The target was a thioredoxin family protein from Fusobacteriales.

Target sequence: MLKQLFLDGFSFENFIQISSQEEKGLVKEIQNNIKFSDENLERIKKINKEIFIVTSVETWCPFARVFSTTMNEVAKINNKIKLSFITMGRGTFTSGTILEISEDDFVVPTAIITDETFETKKSFIGYPEVYKNGFKGERLNYFKGEKTELIINEILEKIEELN

Starting nanobody, numbered sequentially along the chain: QVQLVESGGGLVQAGGSLRLSCAASGFISGIIVTAWYRQAPGKEREWVAAITAEDGSTRYADSVKGRFTISRDNAKNTVYLQMNSLKPEDTAVYYCNVLTIKSDGKLKMYWGQGTQVTVSA

A model of the two together, with the target as the first chain:
């Protein structure tokens, strides 16, 4: 189920190709603003087993845009990290079922992070946990890609917990 | 408990038009995007159109571009989908979807119950 869902998804490039010119410009802005700390760069490079991430996204969603763009830049650093993207319509009834999230609670982005077994899984839903009590005026900075280390930190934590 | 209510569906001949409406049963704050989705029998729910609350920009799936128009009436807090030049393959249940961000920063999705659109040959 999870393996097939990953195989049926789109690449980041195909996902962005259906975006408007304005949305492509926003992706470029995020790419330009992404910074990797030396610590996180090292953590990415240390990953030595295949990691598979299937993410529910929509082109119009600014949260999904910043997440997917960040993960694409991470995957460029270490090809052990494999990405697949699916629509919210597919994700609601597939990833939602896998994660036991009701239709009414399912949001984008929702990512499932797993290893080559496709049995052990972690999730990333919406935005980094540090924002669980609100963005406190940082939402526009987050959308511009100026807070992507928070995404990277949380994803690396979840990858490391698969072990 | 806020609910989205779609209306305006029905039976129409190919080449015809329908206008769908999406209104909330109560107040929804923090709207980022309102979107229309559709689901034909035996198929996955697919995105059709979206309108951004901040600047009113619109986006369309390739299958409906040039035929469908999404719009918003801020005074009525209602989003519309004008569907022109309808084809039998447009037959589906059409769902309204709203993405919000609450004051605490949490995301919330609202889905309507759907309205049936049937386009006869």
């Amino acid at each position: 189920m999870l393996k097939q869902l990953f195989l049926d998804g789109f690449s980041f490039e195909n996902f962005i190709q259906i975006s408007s010119q304005e949305e492509k410009g926003l992706v470029k802005e995020i790419q330009n603003n992404i910074k990797f700390s030396d610590e996180n760069l090292e953590r990415i490079k240390k990953i030595n087993k295949e990691i598979f991430i299937v993410t529910s996204v929509e082109t119009w969603c600014p949260f999904a845009r910043v997440f997917s763009t960040t993960m694409n830049e991470v995957a460029k650093i270490n090809n052990k990290i494999k990405l697949s993207f699916i629509t919210m319509g597919r994700g609601t009834f597939t990833s939602g079922t896998i994660l036991e999230i009701s239709e009414d609670d399912f949001v984008v982005p929702t990512a499932i992070i797993t290893d080559e077994t496709f049995e052990t899984k972690k999730s990333f839903i919406g935005y980094p946990e540090v924002y669980k009590n609100g963005f406190k005026g940082e939402r526009l900075n987050y959308f511009k890609g100026e807070k992507t280390e928070l995404i990277i930190n949380e994803i690396l934590e979840k990858i490391e917990e698969l072990n | 408990q806020v609910q989205l209510v779609e209306s305006g569906g029905g039976l129409v001949q190919a080449g015809g038009s329908l206008r769908l409406s999406c209104a909330a049963s109560g107040f929804i704050s923090g709207i980022i995007v309102t979107a229309w989705y559709r689901q034909a029998p035996g198929k996955e729910r697919e995105w059709v159109a979206a309108i951004t609350a901040e600047d009113g920009s619109t986006r369309y799936a390739d299958s409906v571009k040039g035929r469908f128009t999404i719009s918003r009436d801020n005074a009525k807090n209602t989003v519309y989908l004008q569907m022109n030049s309808l084809k039998p393959e447009d037959t589906a249940v059409y769902y309204c979807n709203v993405l919000t961000i609450k004051s605490d920063g949490k995301l919330k999705m609202y889905w309507g119950q759907g309205t049936q659109v049937t386009v006869s040959a």

The structures and binding effects described here are computed estimates, and experiments would be needed to confirm them.

## Variant 1: I101L

The CDR3 replacement I101L left computed binding about level with the starting design, which remained the reference. Leu101 lay against the target's Phe63, Phe135 and Arg139, a largely hydrophobic setting plausibly suited to either isomer. The starting design could not be placed reliably on the target, so there were no earlier contacts for comparison.

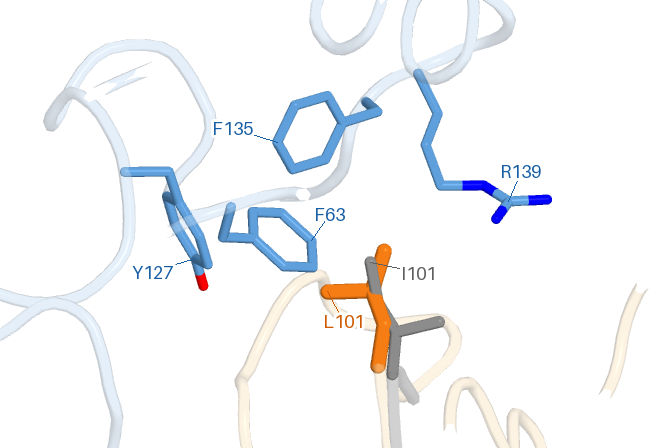
I101L is shown with the old side chain in gray, the new one in orange, and target Phe63, Tyr127, Phe135 and Arg139 in blue. Dashes in these pictures mark polar contacts in a single prediction; the text follows the consensus of the predictions, so the two can differ.

## Variant 2: E54D

In CDR2, E54D was predicted to be harmless but offered no gain, and the reference was unchanged. Asp54 kept the negative charge on a shorter side chain and made no lasting contact with the target, which probably explained the lack of effect.

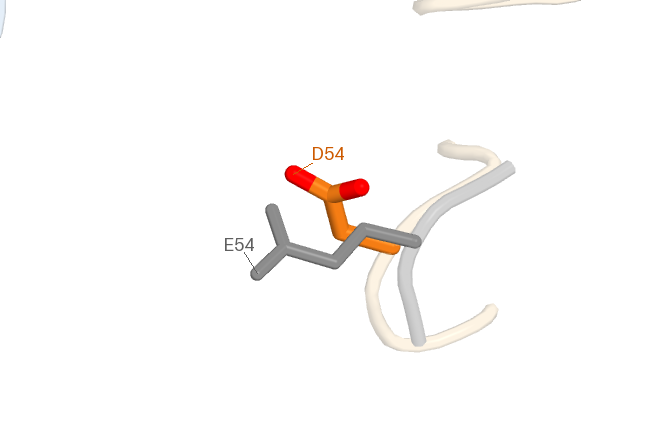
E54D is shown with no target residue near enough to be drawn.

## Variant 3: E54D and G105N

Combining E54D with G105N in CDR3 came out about even in the prediction, and the pair was not adopted. Asp54 again had no steady partner. Asn105 formed a backbone hydrogen bond to target Tyr127 and rested against target Gly134 and Phe135, but these contacts brought no evident advantage.

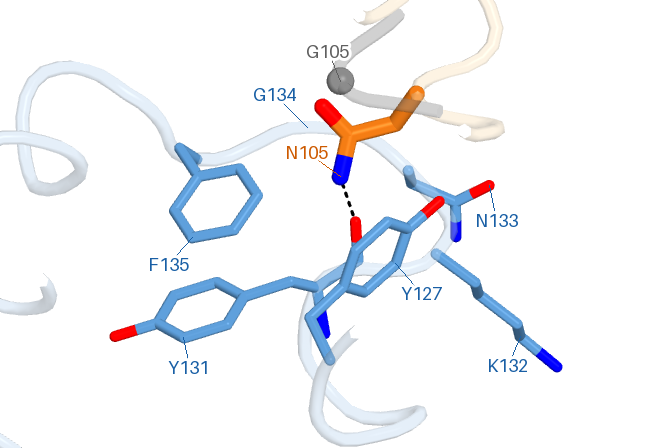
G105N is shown beside target Tyr127 and the loop from Tyr131 to Phe135.

## Variant 4: G105L

Computed binding hardly moved with G105L, so the starting design stayed as the reference. Leu105 touched target Asn133 and, like asparagine, bonded through its backbone to target Tyr127. Such a bond requires no particular side chain, which may be why polar and nonpolar replacements behaved alike here.

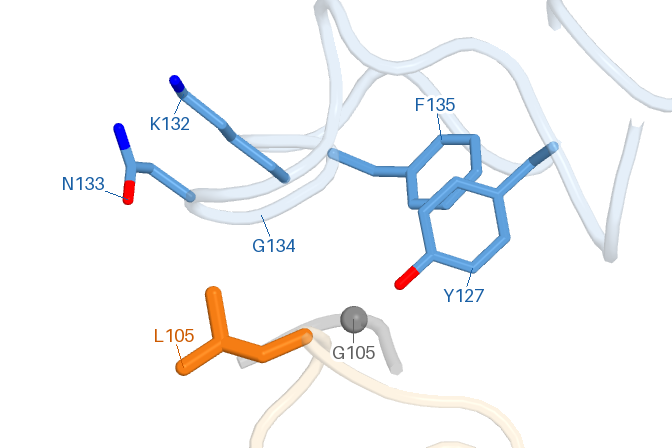
G105L is shown near target Tyr127, Asn133, Gly134 and Phe135.

## Variant 5: I101F and K106H

The CDR3 replacements I101F and K106H together made no appreciable difference to the prediction and were set aside. One introduced an aromatic ring, and the other exchanged a positive side chain for a mostly neutral one. Neither variant nor reference had a dependable placement, so contacts could not explain the result.

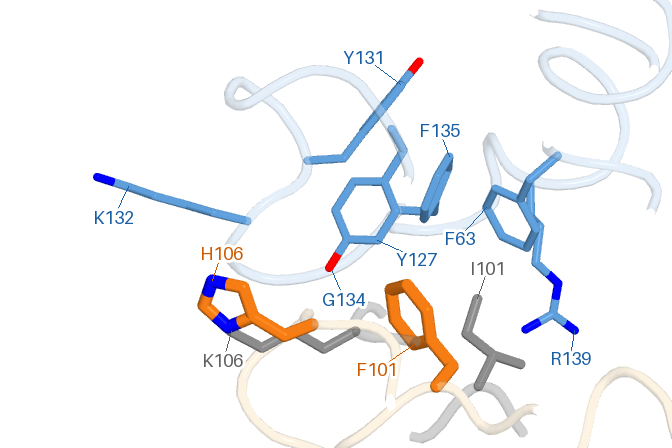
I101F and K106H are shown with nearby target residues, including Phe63, Tyr127, Phe135 and Arg139.

## Variant 6: N97E

N97E, at the base of CDR3, was predicted to be harmful and was discarded. A longer, charged side chain may have been hard to accommodate where the loop leaves the framework, but the modelled complex was too uncertain to establish a cause.

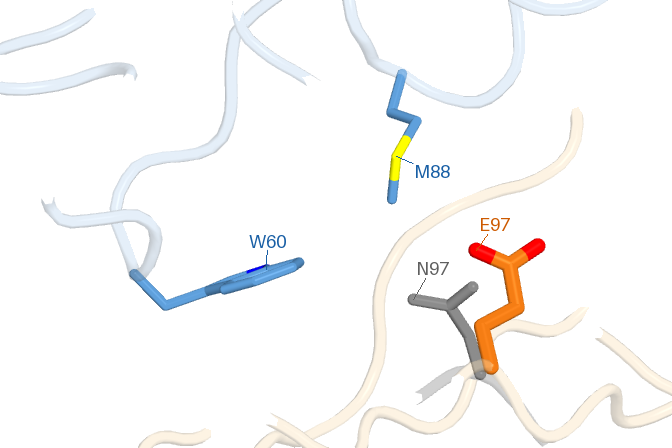
N97E is shown with target Trp60 and Met88.

## Variant 7: V33A and E54D

Computed binding went up when V33A in CDR1 accompanied E54D, and this variant became the reference. The nanobody now had a defined placement, with Ala33 against target Trp60 and Asp54 still without a steady contact. Since E54D alone had been neutral, V33A was the likelier source of the gain, although it was not tested separately. The smaller side chain may have left room for the target's bulky indole ring.

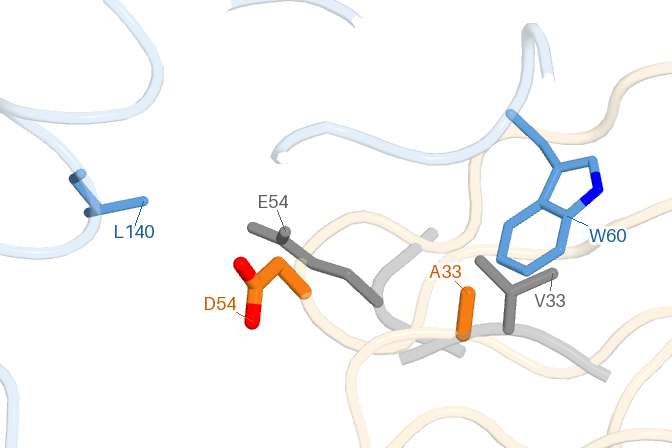
V33A and E54D are shown with target Trp60 and Leu140.

## Variant 8: I32P and G105Y

The pairing of I32P in CDR1 with G105Y in CDR3 came out behind in the prediction and was dropped. In the reference, Ile32 had contacted target Pro62 and Arg139, and the backbone of Gly105 had bonded to target Tyr127. The variant could no longer be positioned with confidence. Proline may have distorted CDR1, or tyrosine may have crowded the target loop, but the effects could not be separated.

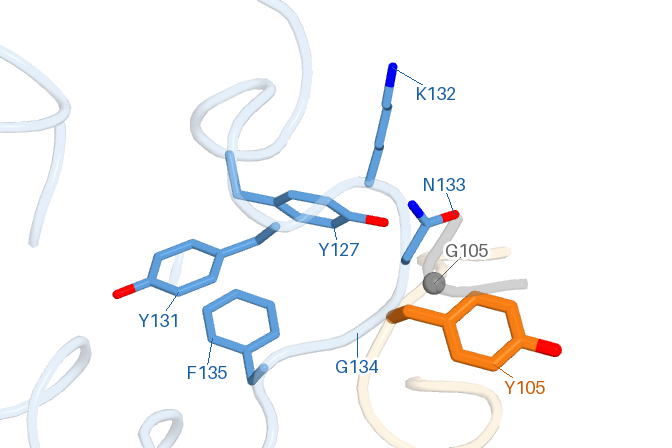
G105Y is shown next to target Tyr127 and residues Tyr131 to Phe135.

## Variant 9: D54G and I101R

With D54G and I101R, computed binding went down, and the reference was retained. Asp54 had had no stable contact to lose, whereas Ile101 had sat against target Phe63, Phe135 and Arg139. An arginine there would bring positive charge into a hydrophobic patch beside another arginine. This was a plausible cause only, because the variant had no reliable placement and glycine could also have loosened CDR2.

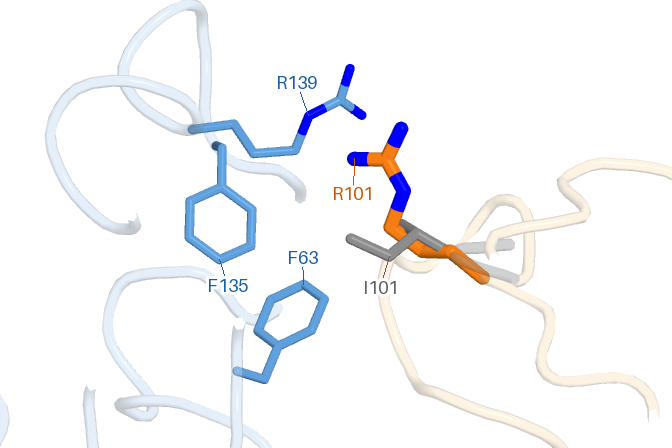
I101R is shown with target Phe63, Phe135 and Arg139.

## Variant 10: L99P and G105L

L99P and G105L, both in CDR3, were predicted to be very harmful together and were rejected. Leu99 had leaned on target Trp60 and Gly105 had bonded to target Tyr127, but no trustworthy arrangement emerged for the variant. Suspicion fell mainly on proline, which restricts the backbone and offers less packing surface. G105L had been tolerated earlier, though only in the starting design.

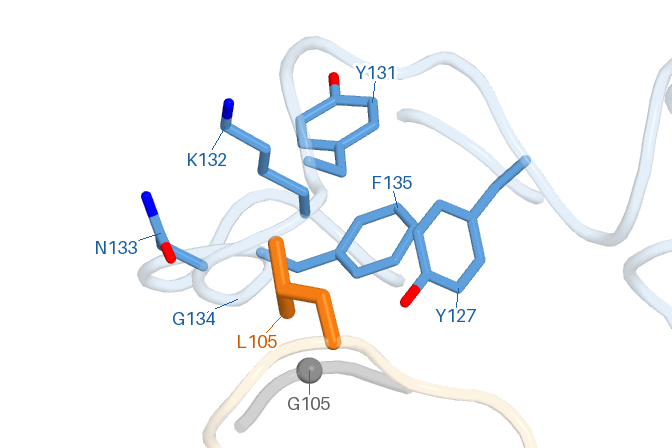
G105L is shown near target Tyr127 and Tyr131 to Phe135, with the variant superimposed on the reference's pose.

## Variant 11: G30D

The single CDR1 replacement G30D came out far ahead in the prediction and was carried forward with V33A and E54D as the new reference. Gly30 had made no persistent contact, whereas Asp30 formed a salt bridge with target Arg139. Elsewhere, Leu99 gained contact with target Phe63, and the binder's Met109 with target Val108. The charge pair may therefore have anchored CDR1 and helped CDR3 settle onto the target.

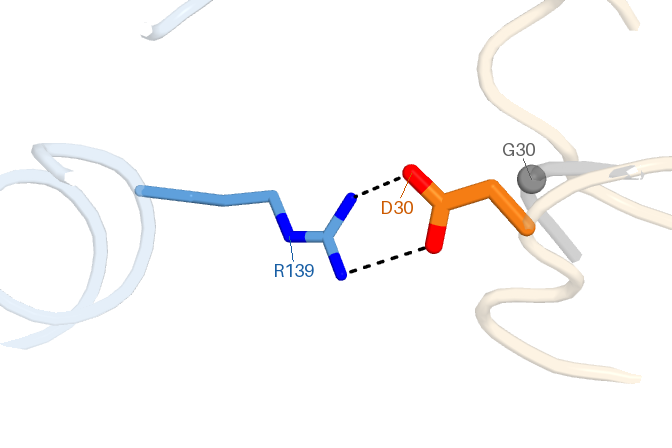
G30D is shown with target Arg139.

## Variant 12: D55N and L99R

Computed binding fell sharply with D55N in CDR2 and L99R in CDR3, and neither was kept. Asp55 had lacked a steady partner, while Leu99 had lain against target Trp60 and Phe63. The variant's position on the target became uncertain. The cost of burying a charged arginine in this hydrophobic region seemed the likeliest explanation, although a contribution from D55N could not be excluded.

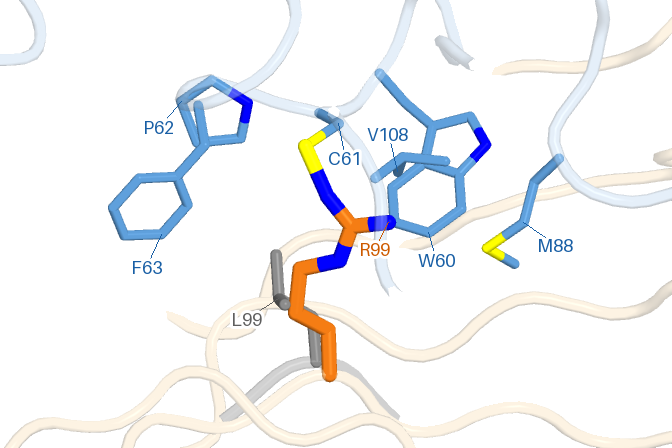
L99R is shown among target Trp60, Cys61, Pro62, Phe63, Met88 and Val108.

## Variant 13: I101W

I101W finished far behind the reference in the prediction and was not adopted. Trp101 preserved the isoleucine's contacts with target Phe63, Phe135 and Arg139, and also reached target Tyr127. However, target Arg139 lost its salt bridge with the binder's Asp30 and its packing with Ile32, and framework Tyr37 lost a hydrogen bond to target Trp60. The large ring apparently gained local contact by displacing more valuable interactions.

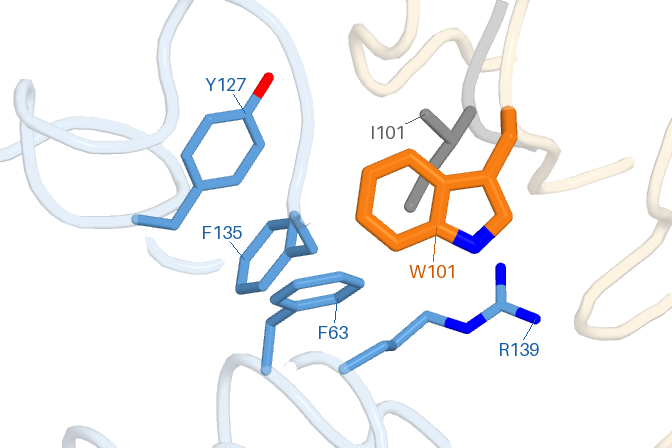
I101W is shown with target Phe63, Tyr127, Phe135 and Arg139.

## Variant 14: L99F and G105N

Together, L99F and G105N were predicted to be helpful, and both entered the reference. Phe99 kept the leucine's contacts with target Trp60 and Phe63 and added Cys61, consistent with a ring filling this aromatic site more fully. Asn105 retained the backbone bond to target Tyr127, added hydrogen bonds to that residue and to the backbone of target Tyr131, and touched target Gly134.

Some packing was lost, as the binder's Ile32, Ile101 and Met109 parted from target Arg139, Phe135 and Val108, respectively. Neither replacement was tested alone in this background, so the gain belonged to the pair.

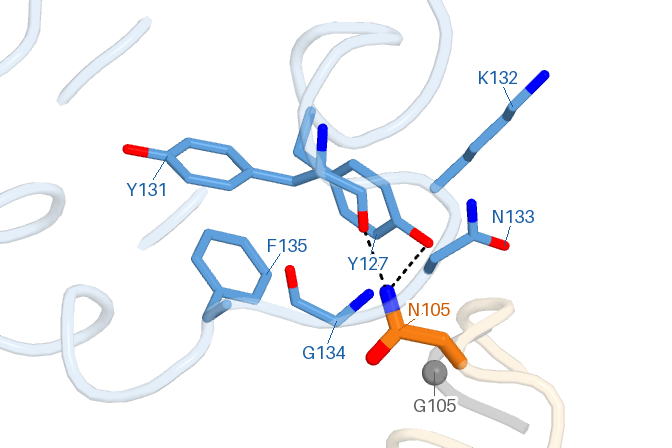
G105N is shown with target Tyr127, Tyr131, Gly134 and neighboring loop residues.

## Variant 15: I32R

I32R in CDR1 sent computed binding steeply down, leaving the reference unchanged. Ile32 had fitted against target Pro62 and Phe63, whereas Arg32 lost that packing and lay near the positive charge of target Arg139. Framework Arg45 gained contact with target Phe93, but the binder's Tyr37 and Met109 no longer packed against target Glu58 and Trp60, respectively. Charge repulsion and lost hydrophobic contact probably both contributed.

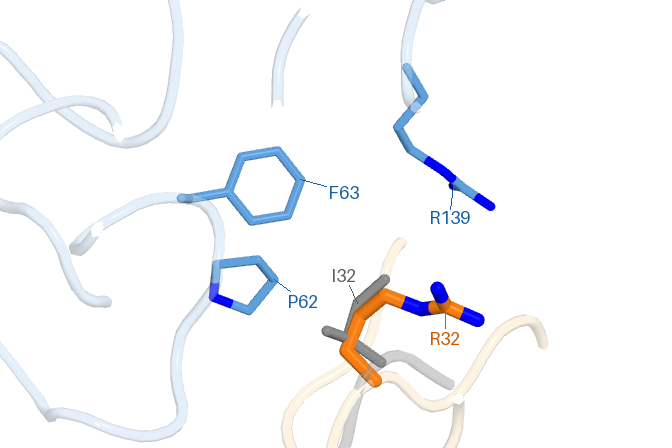
I32R is shown with target Pro62, Phe63 and Arg139.

## Variant 16: I32V and M109W

I32V in CDR1 with M109W in CDR3 was predicted to be strongly harmful, and the reference stood. The shorter Val32 only grazed target Trp60 and Pro62, where isoleucine had packed against Pro62 and Phe63. Trp109 kept the methionine's contacts with target Trp60, Met88 and Val107 and added Glu58 and Val108.

Meanwhile, Asp30 lost its salt bridge to target Arg139, Tyr37 its packing against target Glu58, and Asn105 a hydrogen bond to target Tyr127. Too little bulk at position 32, too much at 109, or both may have shifted the interface.

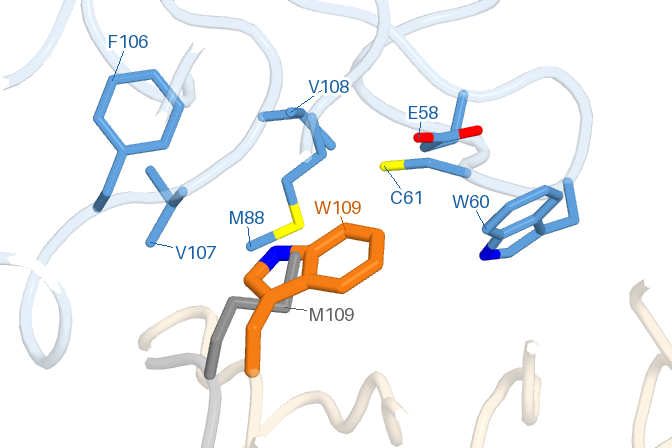
M109W is shown with surrounding target residues, including Glu58, Trp60, Met88, Val107 and Val108.

## The final design

The best design was variant 14, which carried G30D, V33A, E54D, L99F and G105N. It came out far ahead of the starting nanobody in the prediction, and its interface was modelled with confidence.

Final sequence: QVQLVESGGGLVQAGGSLRLSCAASGFISDIIATAWYRQAPGKEREWVAAITADDGSTRYADSVKGRFTISRDNAKNTVYLQMNSLKPEDTAVYYCNVFTIKSDNKLKMYWGQGTQVTVSA

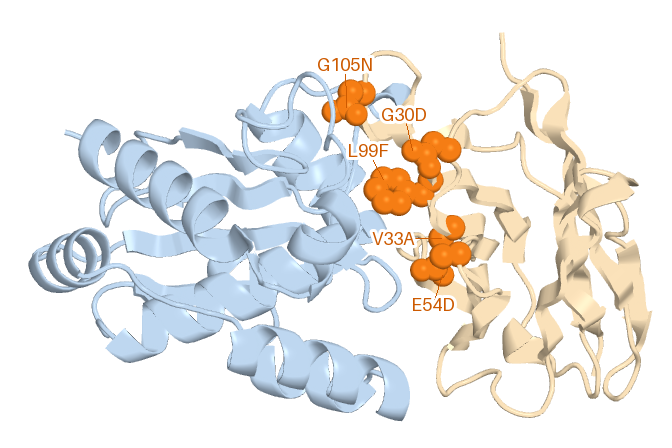
The final complex is shown with the target in pale blue, the binder in pale orange, and side chains that differ from the start as orange spheres.

## What the predictions favored

The predictions favored a closely fitted hydrophobic center around target Trp60, Pro62 and Phe63. On the binder, this meant isoleucine at 32, a small alanine at 33, a hydrophobic residue such as phenylalanine at 99, and a medium aliphatic side chain at 101. The binder's Trp47, Ala50, Leu107, Met109 and Trp111 completed this surface and extended it to target Met88 and Val107.

Around that center, complementary polar groups were preferred. The clearest case was aspartate at 30 opposite target Arg139, while asparagine at 105 supplied hydrogen bonds to target Tyr127 and Tyr131. The binder's Tyr37 bonded to target Glu58, and its Glu44, Arg45, Arg59 and Lys108 formed salt bridges with target Arg90, Glu103, Glu23 and Asp105, respectively, although these positions were never varied.

The predictions disfavored arginine at 32, glutamate at 97 and tryptophan at 101, each tested alone. Proline at 32 or 99, arginine at 99 or 101, valine at 32, tyrosine at 105 and tryptophan at 109 were also suspect, but only on the evidence of paired replacements. Added bulk did not raise computed binding in any variant that lost the salt bridge between the binder's Asp30 and target Arg139.